The target is the toxin RelE from Thermotogae: MELVRWKNYSVYFFDEERSNDYVGDFIDTLYEKDSATAARILNLFIKRLAEGKGVTQECYDQHLKGIASFDIFEYRDKSTLLKKQIRIYFGAHGQTKTLVFVCAGFKGSKAEQNRDIDTAKQRYRRYISRF

The starting design is a 63-residue minibinder: PKLRNLTAGQADRYHREGVAKFAERGLDYDVPALADDDSPKSDADWDLYHRLEQEFIRRFEAR

All structures and binding effects here are computed predictions, not measurements.

The first design changes the binder's arginine 4 to glutamate and valine 31 to leucine, and it is predicted to bind far worse. Arg4, in the opening loop, lies against the target's Tyr31 and hydrogen-bonds to it, while its backbone bonds to the target's Asn43. Val31 has no consistent partner. With both replaced, the binder cannot be placed reliably on RelE, so the starting design remains the baseline.

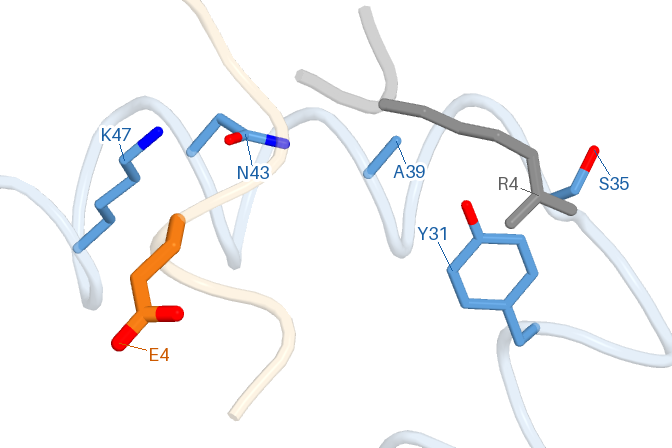
Arginine 4 to glutamate, with the old side chain in gray, the new one in orange, and target residues including Tyr31 and Asn43 in blue. The close-ups each come from a single predicted structure, whose polar contacts are dashed; some don't hold up in repeat predictions, and the text doesn't count them.

Changing arginine 4 to serine and aspartate 30 to tyrosine gives a predicted gain. Ser4 only grazes the target's Asn43. Binder loop residue Asp30 sits near the target's like-charged Glu58, whereas Tyr30 nestles against the target's Arg40, His63 and Lys78. Trading repulsion for a broad aromatic surface plausibly outweighs the lost arginine contacts. Both replacements enter the baseline.

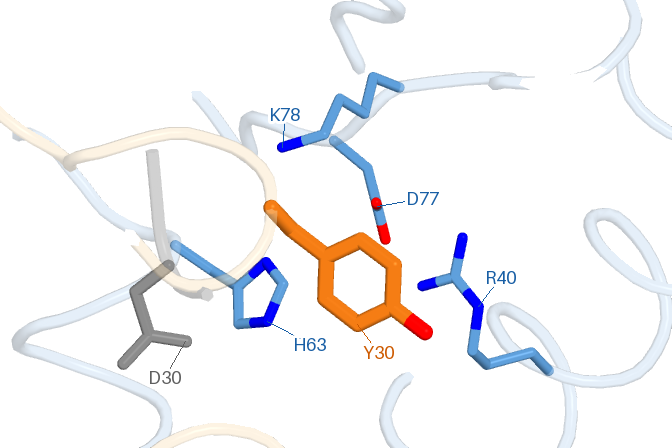
Aspartate 30 to tyrosine, beside the target's Arg40, His63 and Lys78.

Reverting tyrosine 30 to aspartate, with nothing else changed, comes out far behind in the prediction. The ring that rests on the target's Arg40, His63 and Lys78 is gone, and no dependable binding pose remains. Since Ser4 is still present, this isolates the value of the tyrosine, which stays.

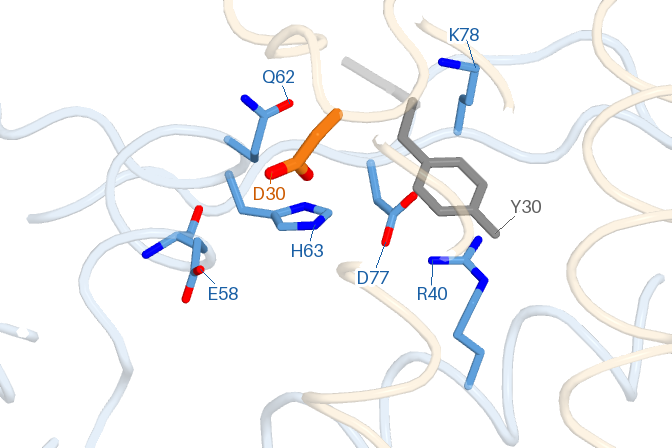
Tyrosine 30 to aspartate, among the target's Arg40, Glu58, His63 and Lys78.

Next come asparagine 5 to phenylalanine and aspartate 47 to histidine, for a large predicted loss. Asn5 just brushes the target's Asn43 and Lys47, while Asp47, on the binder's second helix, forms a salt bridge with the target's Lys83. Losing that charge pair is a likely cause, but the new complex is too uncertain to tell. Neither replacement is kept.

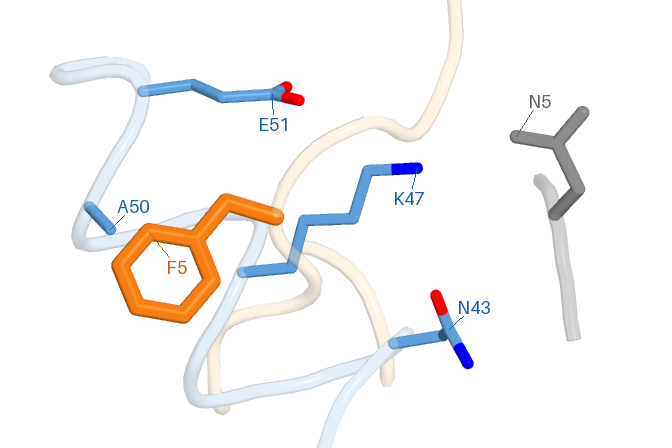
Asparagine 5 to phenylalanine, near the target's Asn43 and Lys47.

A design with leucine 6 to valine and aspartate 36 to glycine is predicted to bind much worse and is dropped. Leu6 touches RelE lightly. Loop residue Asp36, though close to the target's negative Glu74, makes a salt bridge to its Arg76 and a backbone hydrogen bond to its Lys107. Glycine removes the charge and may loosen the loop, which could explain why no clear pose emerges.

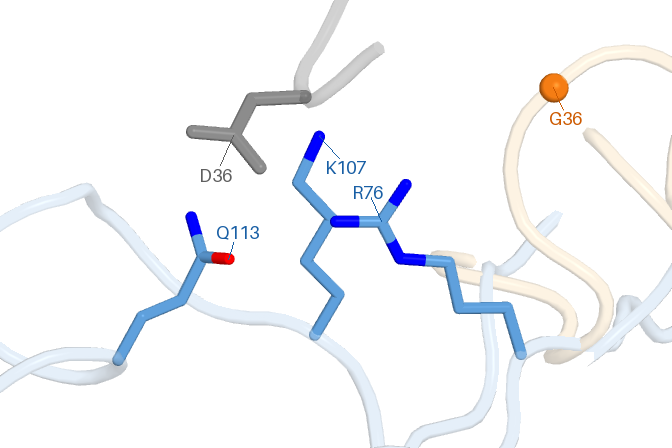
Aspartate 36 to glycine, near the target's Arg76 and Lys107.

Tyrosine 30 to glutamate together with glutamate 53 to lysine brings a large predicted loss, leaving the baseline unchanged. Glu53, on the second helix, pairs with the target's Arg40 and hydrogen-bonds to its Thr80, so lysine would set one positive charge against another. Position 30 also loses its ring. Either change could explain why the binder has no reliable placement.

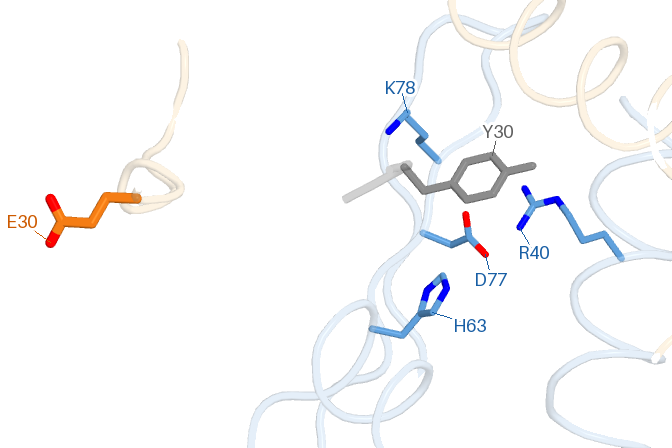
Tyrosine 30 to glutamate, beside the target's Arg40, His63 and Lys78.

With glycine 18 to isoleucine and leucine 34 to phenylalanine, the design comes out ahead in the prediction and becomes the baseline. Direct contacts do not explain it: Leu34 skims the target's Arg76, and neither new residue touches RelE consistently. Replacing a flexible glycine may steady the first helix. Elsewhere, the binder's Tyr29 backbone gains a hydrogen bond to target Lys78, its Tyr30 gains one to target Glu58, and its His15 moves from Glu58 to target Leu44.

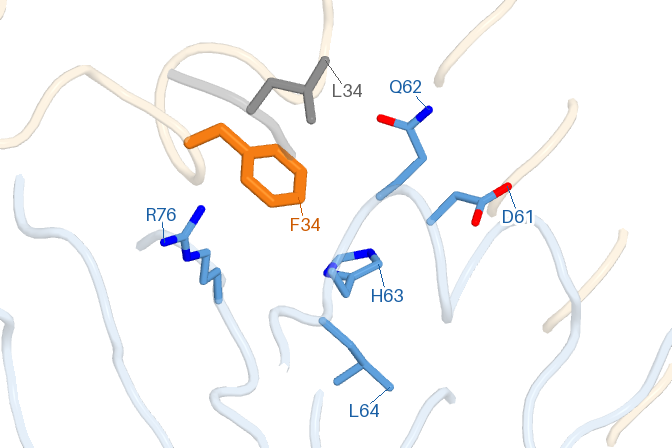
Leucine 34 to phenylalanine, with the target's Gln62, His63 and Arg76.

Changing phenylalanine 34 to glycine and glutamate 53 to serine puts the design far behind in the prediction, and it is set aside. Phe34 has no regular partner on RelE, but glycine could make its loop floppier. Serine cannot reproduce the salt bridge from Glu53 to the target's Arg40. With no trustworthy pose, both explanations remain open.

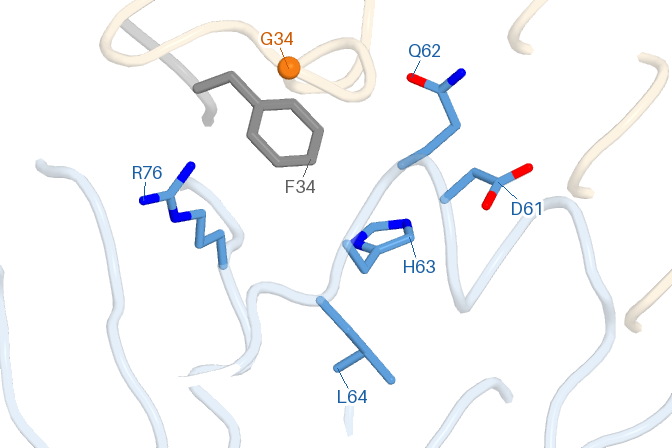
Phenylalanine 34 to glycine, with the target's Gln62, His63 and Arg76.

The single replacement of aspartate 12 to glutamate leaves predicted binding about the same. Asp12, on the first helix, forms a salt bridge with the target's Arg48, while the longer glutamate ends up near the target's like-charged Glu2. A new hydrogen bond from binder His15 to target Glu58 may help compensate. The baseline keeps Asp12.

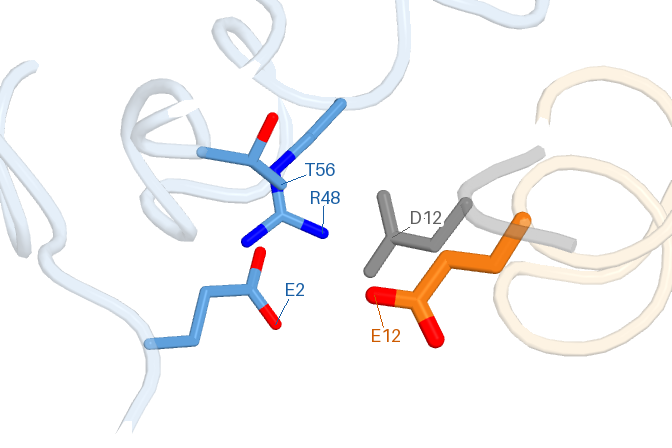
Aspartate 12 to glutamate, near the target's Glu2, Arg48 and Thr56.

Aspartate 12 to serine, paired with lysine 21 to phenylalanine, is predicted to bind better. Position 12 gives up the salt bridge to the target's Arg48, and the small, neutral serine fits against its Thr56 and hydrogen-bonds to its Glu58, which an aspartate would tend to repel. Phe21 makes no lasting contact. The whole binder shifts: its opening loop lets go of backbone bonds to target Asn43, its Leu3 settles on target Leu44, and its Leu6 backbone bonds to Arg48. The two replacements cannot be credited separately, and both carry forward.

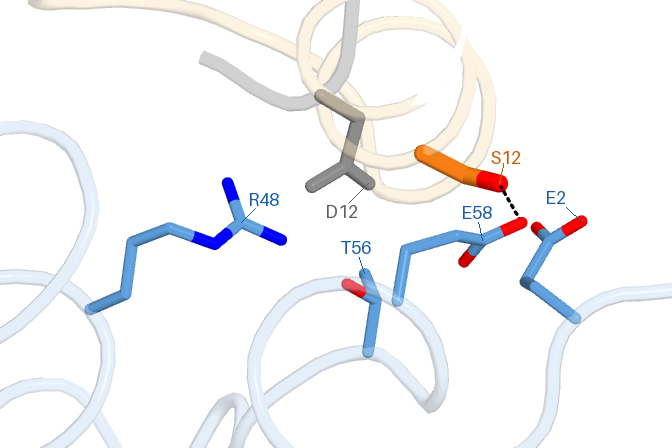
Aspartate 12 to serine, near the target's Arg48, Thr56 and Glu58.

Taking serine 12 to aspartate and tyrosine 30 to aspartate produces a large predicted loss. The pose shifts again, and Asp12 recovers its salt bridge with the target's Arg48. However, where the baseline's Tyr30 now leans on and hydrogen-bonds to the target's Gln62 and His63, Asp30 hardly reaches them. The restored charge pair apparently cannot cover the losses, and the baseline stands.

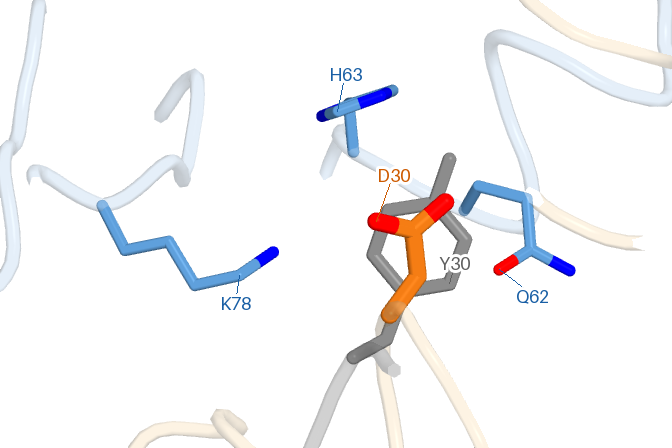
Tyrosine 30 to aspartate, beside the target's Gln62, His63 and Lys78.

Lysine 41 to methionine, on its own, yields a predicted gain and joins the baseline. Neither side chain at this loop position holds a contact with RelE. The binder's Asp36 gains a backbone hydrogen bond to target Lys107 while its Ser39 loses a hydrogen bond to target Gln85, so the contacts offer no clear explanation. Shedding a positive charge may suit a site so rich in lysine and arginine.

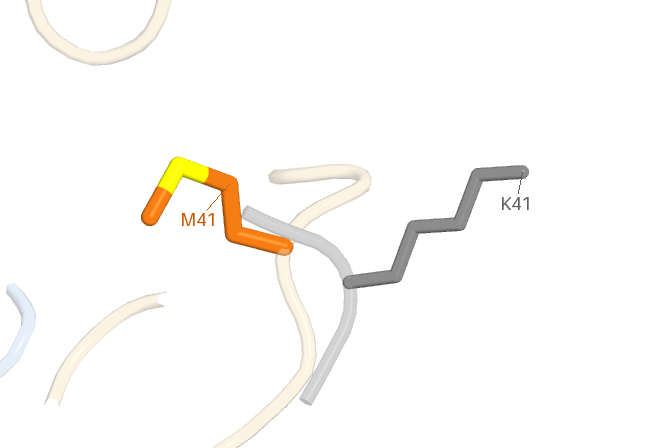
Lysine 41 to methionine, with no target residue close enough to show.

The design carrying serine 4 to tyrosine and histidine 50 to serine is predicted to bind far worse. Tyr4 finds the target's Ala39, where Ser4 only brushes its Asn43. On the second helix, His50 hydrogen-bonds to the target's Thr80 and covers both Thr80 and Leu81, but the smaller serine merely touches Thr80. That thinner contact may be responsible, along with the lost bond from binder Leu6 to target Arg48. Both replacements are discarded.

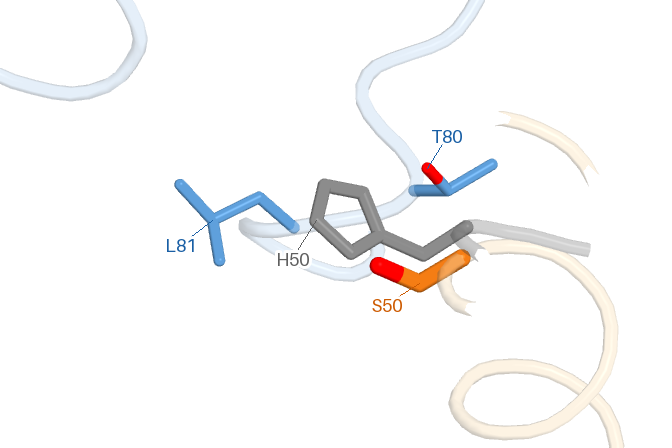
Histidine 50 to serine, beside the target's Thr80 and Leu81.

Arginine 16 to valine with aspartate 47 to arginine comes out far behind in the prediction and is not kept. Each helix loses a salt bridge. Arg16 pairs with the target's Glu58, which valine does not reach, and Asp47 pairs with the target's Lys83, which now faces a positive arginine. Poorer charge matching is the likely reason.

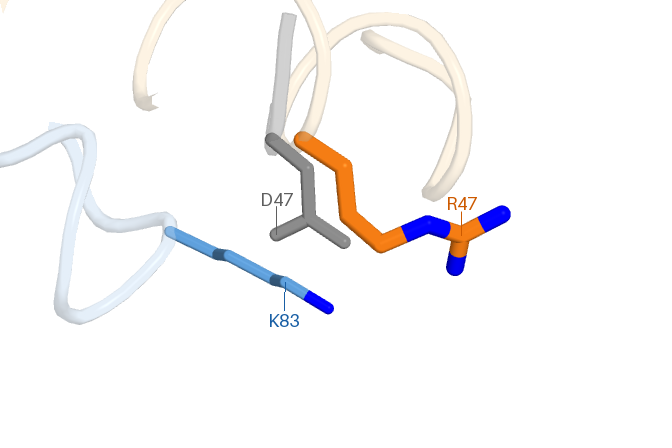
Aspartate 47 to arginine, next to the target's Lys83.

Changing arginine 16 to histidine and tyrosine 29 to lysine results in a predicted loss. Histidine, shorter and mostly neutral, scarcely meets the target's Glu58. Tyr29 lies along the target's Lys78 and bonds to it through the backbone, whereas Lys29 makes no stable contact, perhaps because the two lysines repel. The binder's Tyr30 also loses its hydrogen bonds to target Gln62 and His63. The baseline holds.

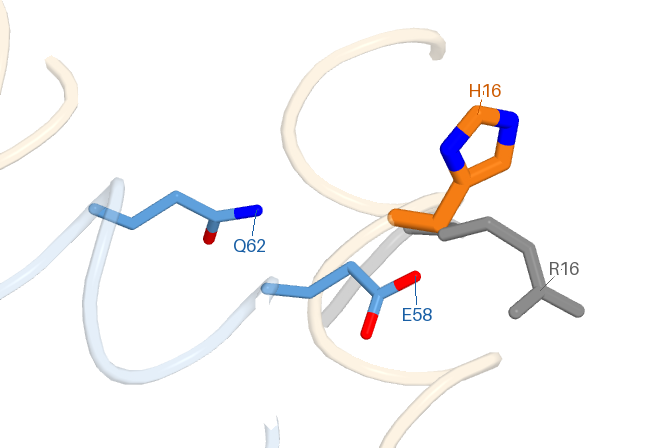
Arginine 16 to histidine, near the target's Glu58 and Gln62.

Proline 32 to isoleucine and phenylalanine 34 to methionine come out about level in the prediction. Ile32 preserves the backbone hydrogen bond to the target's Gln85 and adds packing against Gln85 and Lys78. Phe34 by now rests on the target's Gln62, His63 and Arg76, and Met34 keeps the latter two while adding a backbone bond to Arg76. These loop positions seem to tolerate other hydrophobic side chains, but the baseline retains Pro32 and Phe34.

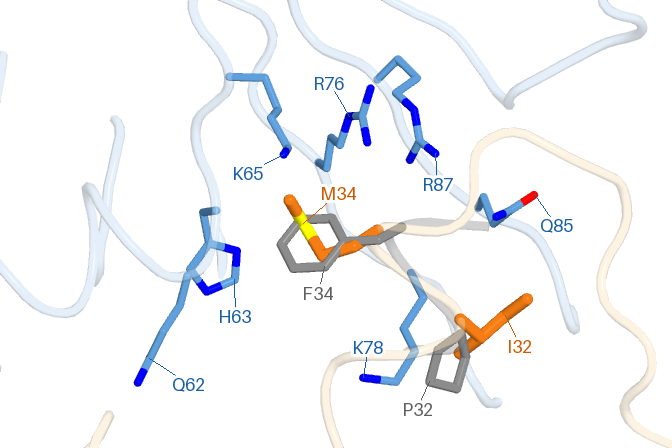
Proline 32 to isoleucine and phenylalanine 34 to methionine, with the target's His63, Arg76, Lys78 and Gln85.

Leucine 3 to valine plus alanine 11 to serine gives a large predicted loss. Leu3 sits on the target's Leu44, but the shorter valine only skims its Ala36, Ala39 and Asn43. Ser11 takes up contact with Leu44, where Ala11 lightly touches the target's Arg48 and Thr56. The binder's Leu6 and Tyr30 also lose their hydrogen bonds, suggesting that small changes here disturb the wider interface. Neither carries forward.

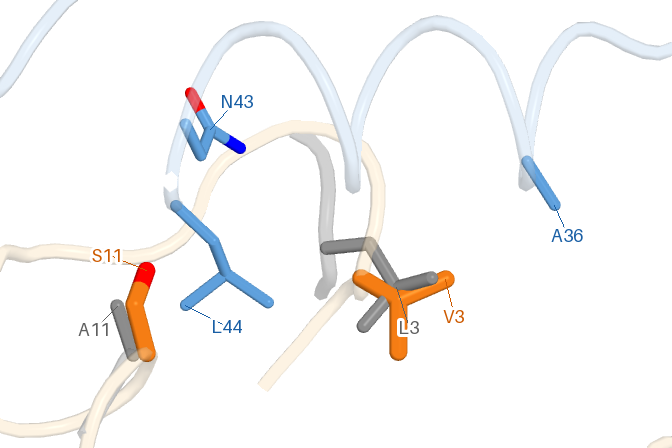
Leucine 3 to valine and alanine 11 to serine, with the target's Ala36, Asn43 and Leu44.

With tryptophan 46 to tyrosine and aspartate 47 to leucine, the binder is predicted to bind much worse. The broad Trp46 ring spans the target's Lys78, Thr80 and Lys83, while tyrosine reaches only Lys83. Leu47 gives up the salt bridge to that same lysine and finds no new partner. Both changes probably loosen the second helix's hold, and the design is dropped.

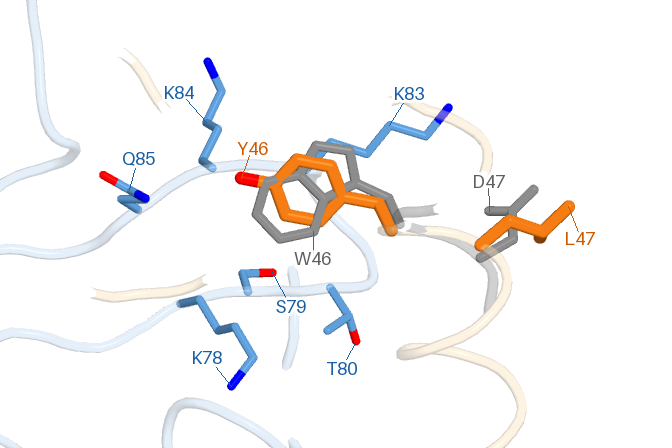
Tryptophan 46 to tyrosine and aspartate 47 to leucine, with the target's Lys78, Thr80 and Lys83.

The best design overall carries Ser4, Ser12, Ile18, Phe21, Tyr30, Phe34 and Met41. It is predicted to bind far better than the start, with a confidently modelled interface.

Its sequence is: PKLSNLTAGQASRYHREIVAFFAERGLDYYVPAFADDDSPMSDADWDLYHRLEQEFIRRFEAR

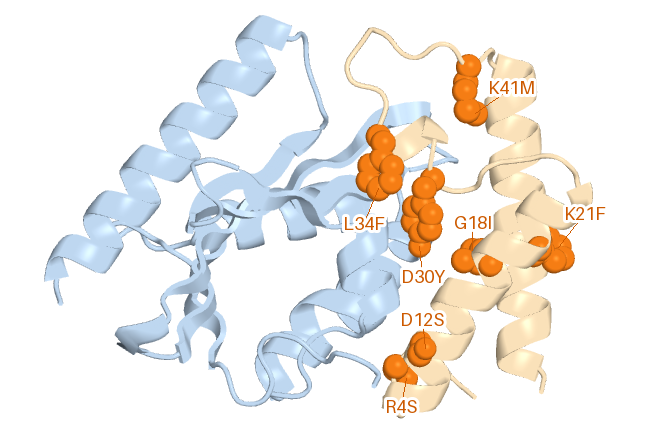
The final complex, with the target in pale blue, the binder in pale orange, and side chains that differ from the start as orange spheres.

Against RelE, the predictions favor a binder whose central loop offers aromatic surface. The clearest case is Tyr30, which packs and hydrogen-bonds at the target's Gln62 and His63. Around it, binder Tyr29 lies on target Lys78, positions 32 and 34 accept hydrophobic side chains, and the loop's backbone bonds to target Gln85 and Arg87.

They also favor matched charges. The binder's Asp36 meets target Arg76, its Asp43 and Asp47 meet target Lys83, and its Glu53 meets target Arg40. The target's acidic Glu58 takes a positive or hydrogen-bonding partner, here Arg16 and Ser12. Large side chains complete the modelled interface, with the binder's Trp46 and His50 around target Thr80, and its Leu3 and Tyr14 on target Leu44. Away from the contact surface, methionine is preferred to lysine at binder position 41.

The predictions argue against an acid at binder position 30, glycine at 34 or 36, smaller side chains at 3, 46 or 50, and removing or reversing the charges at 16, 47 or 53. Apart from aspartate at 30, these warnings come from paired replacements, so the share of each position remains an inference.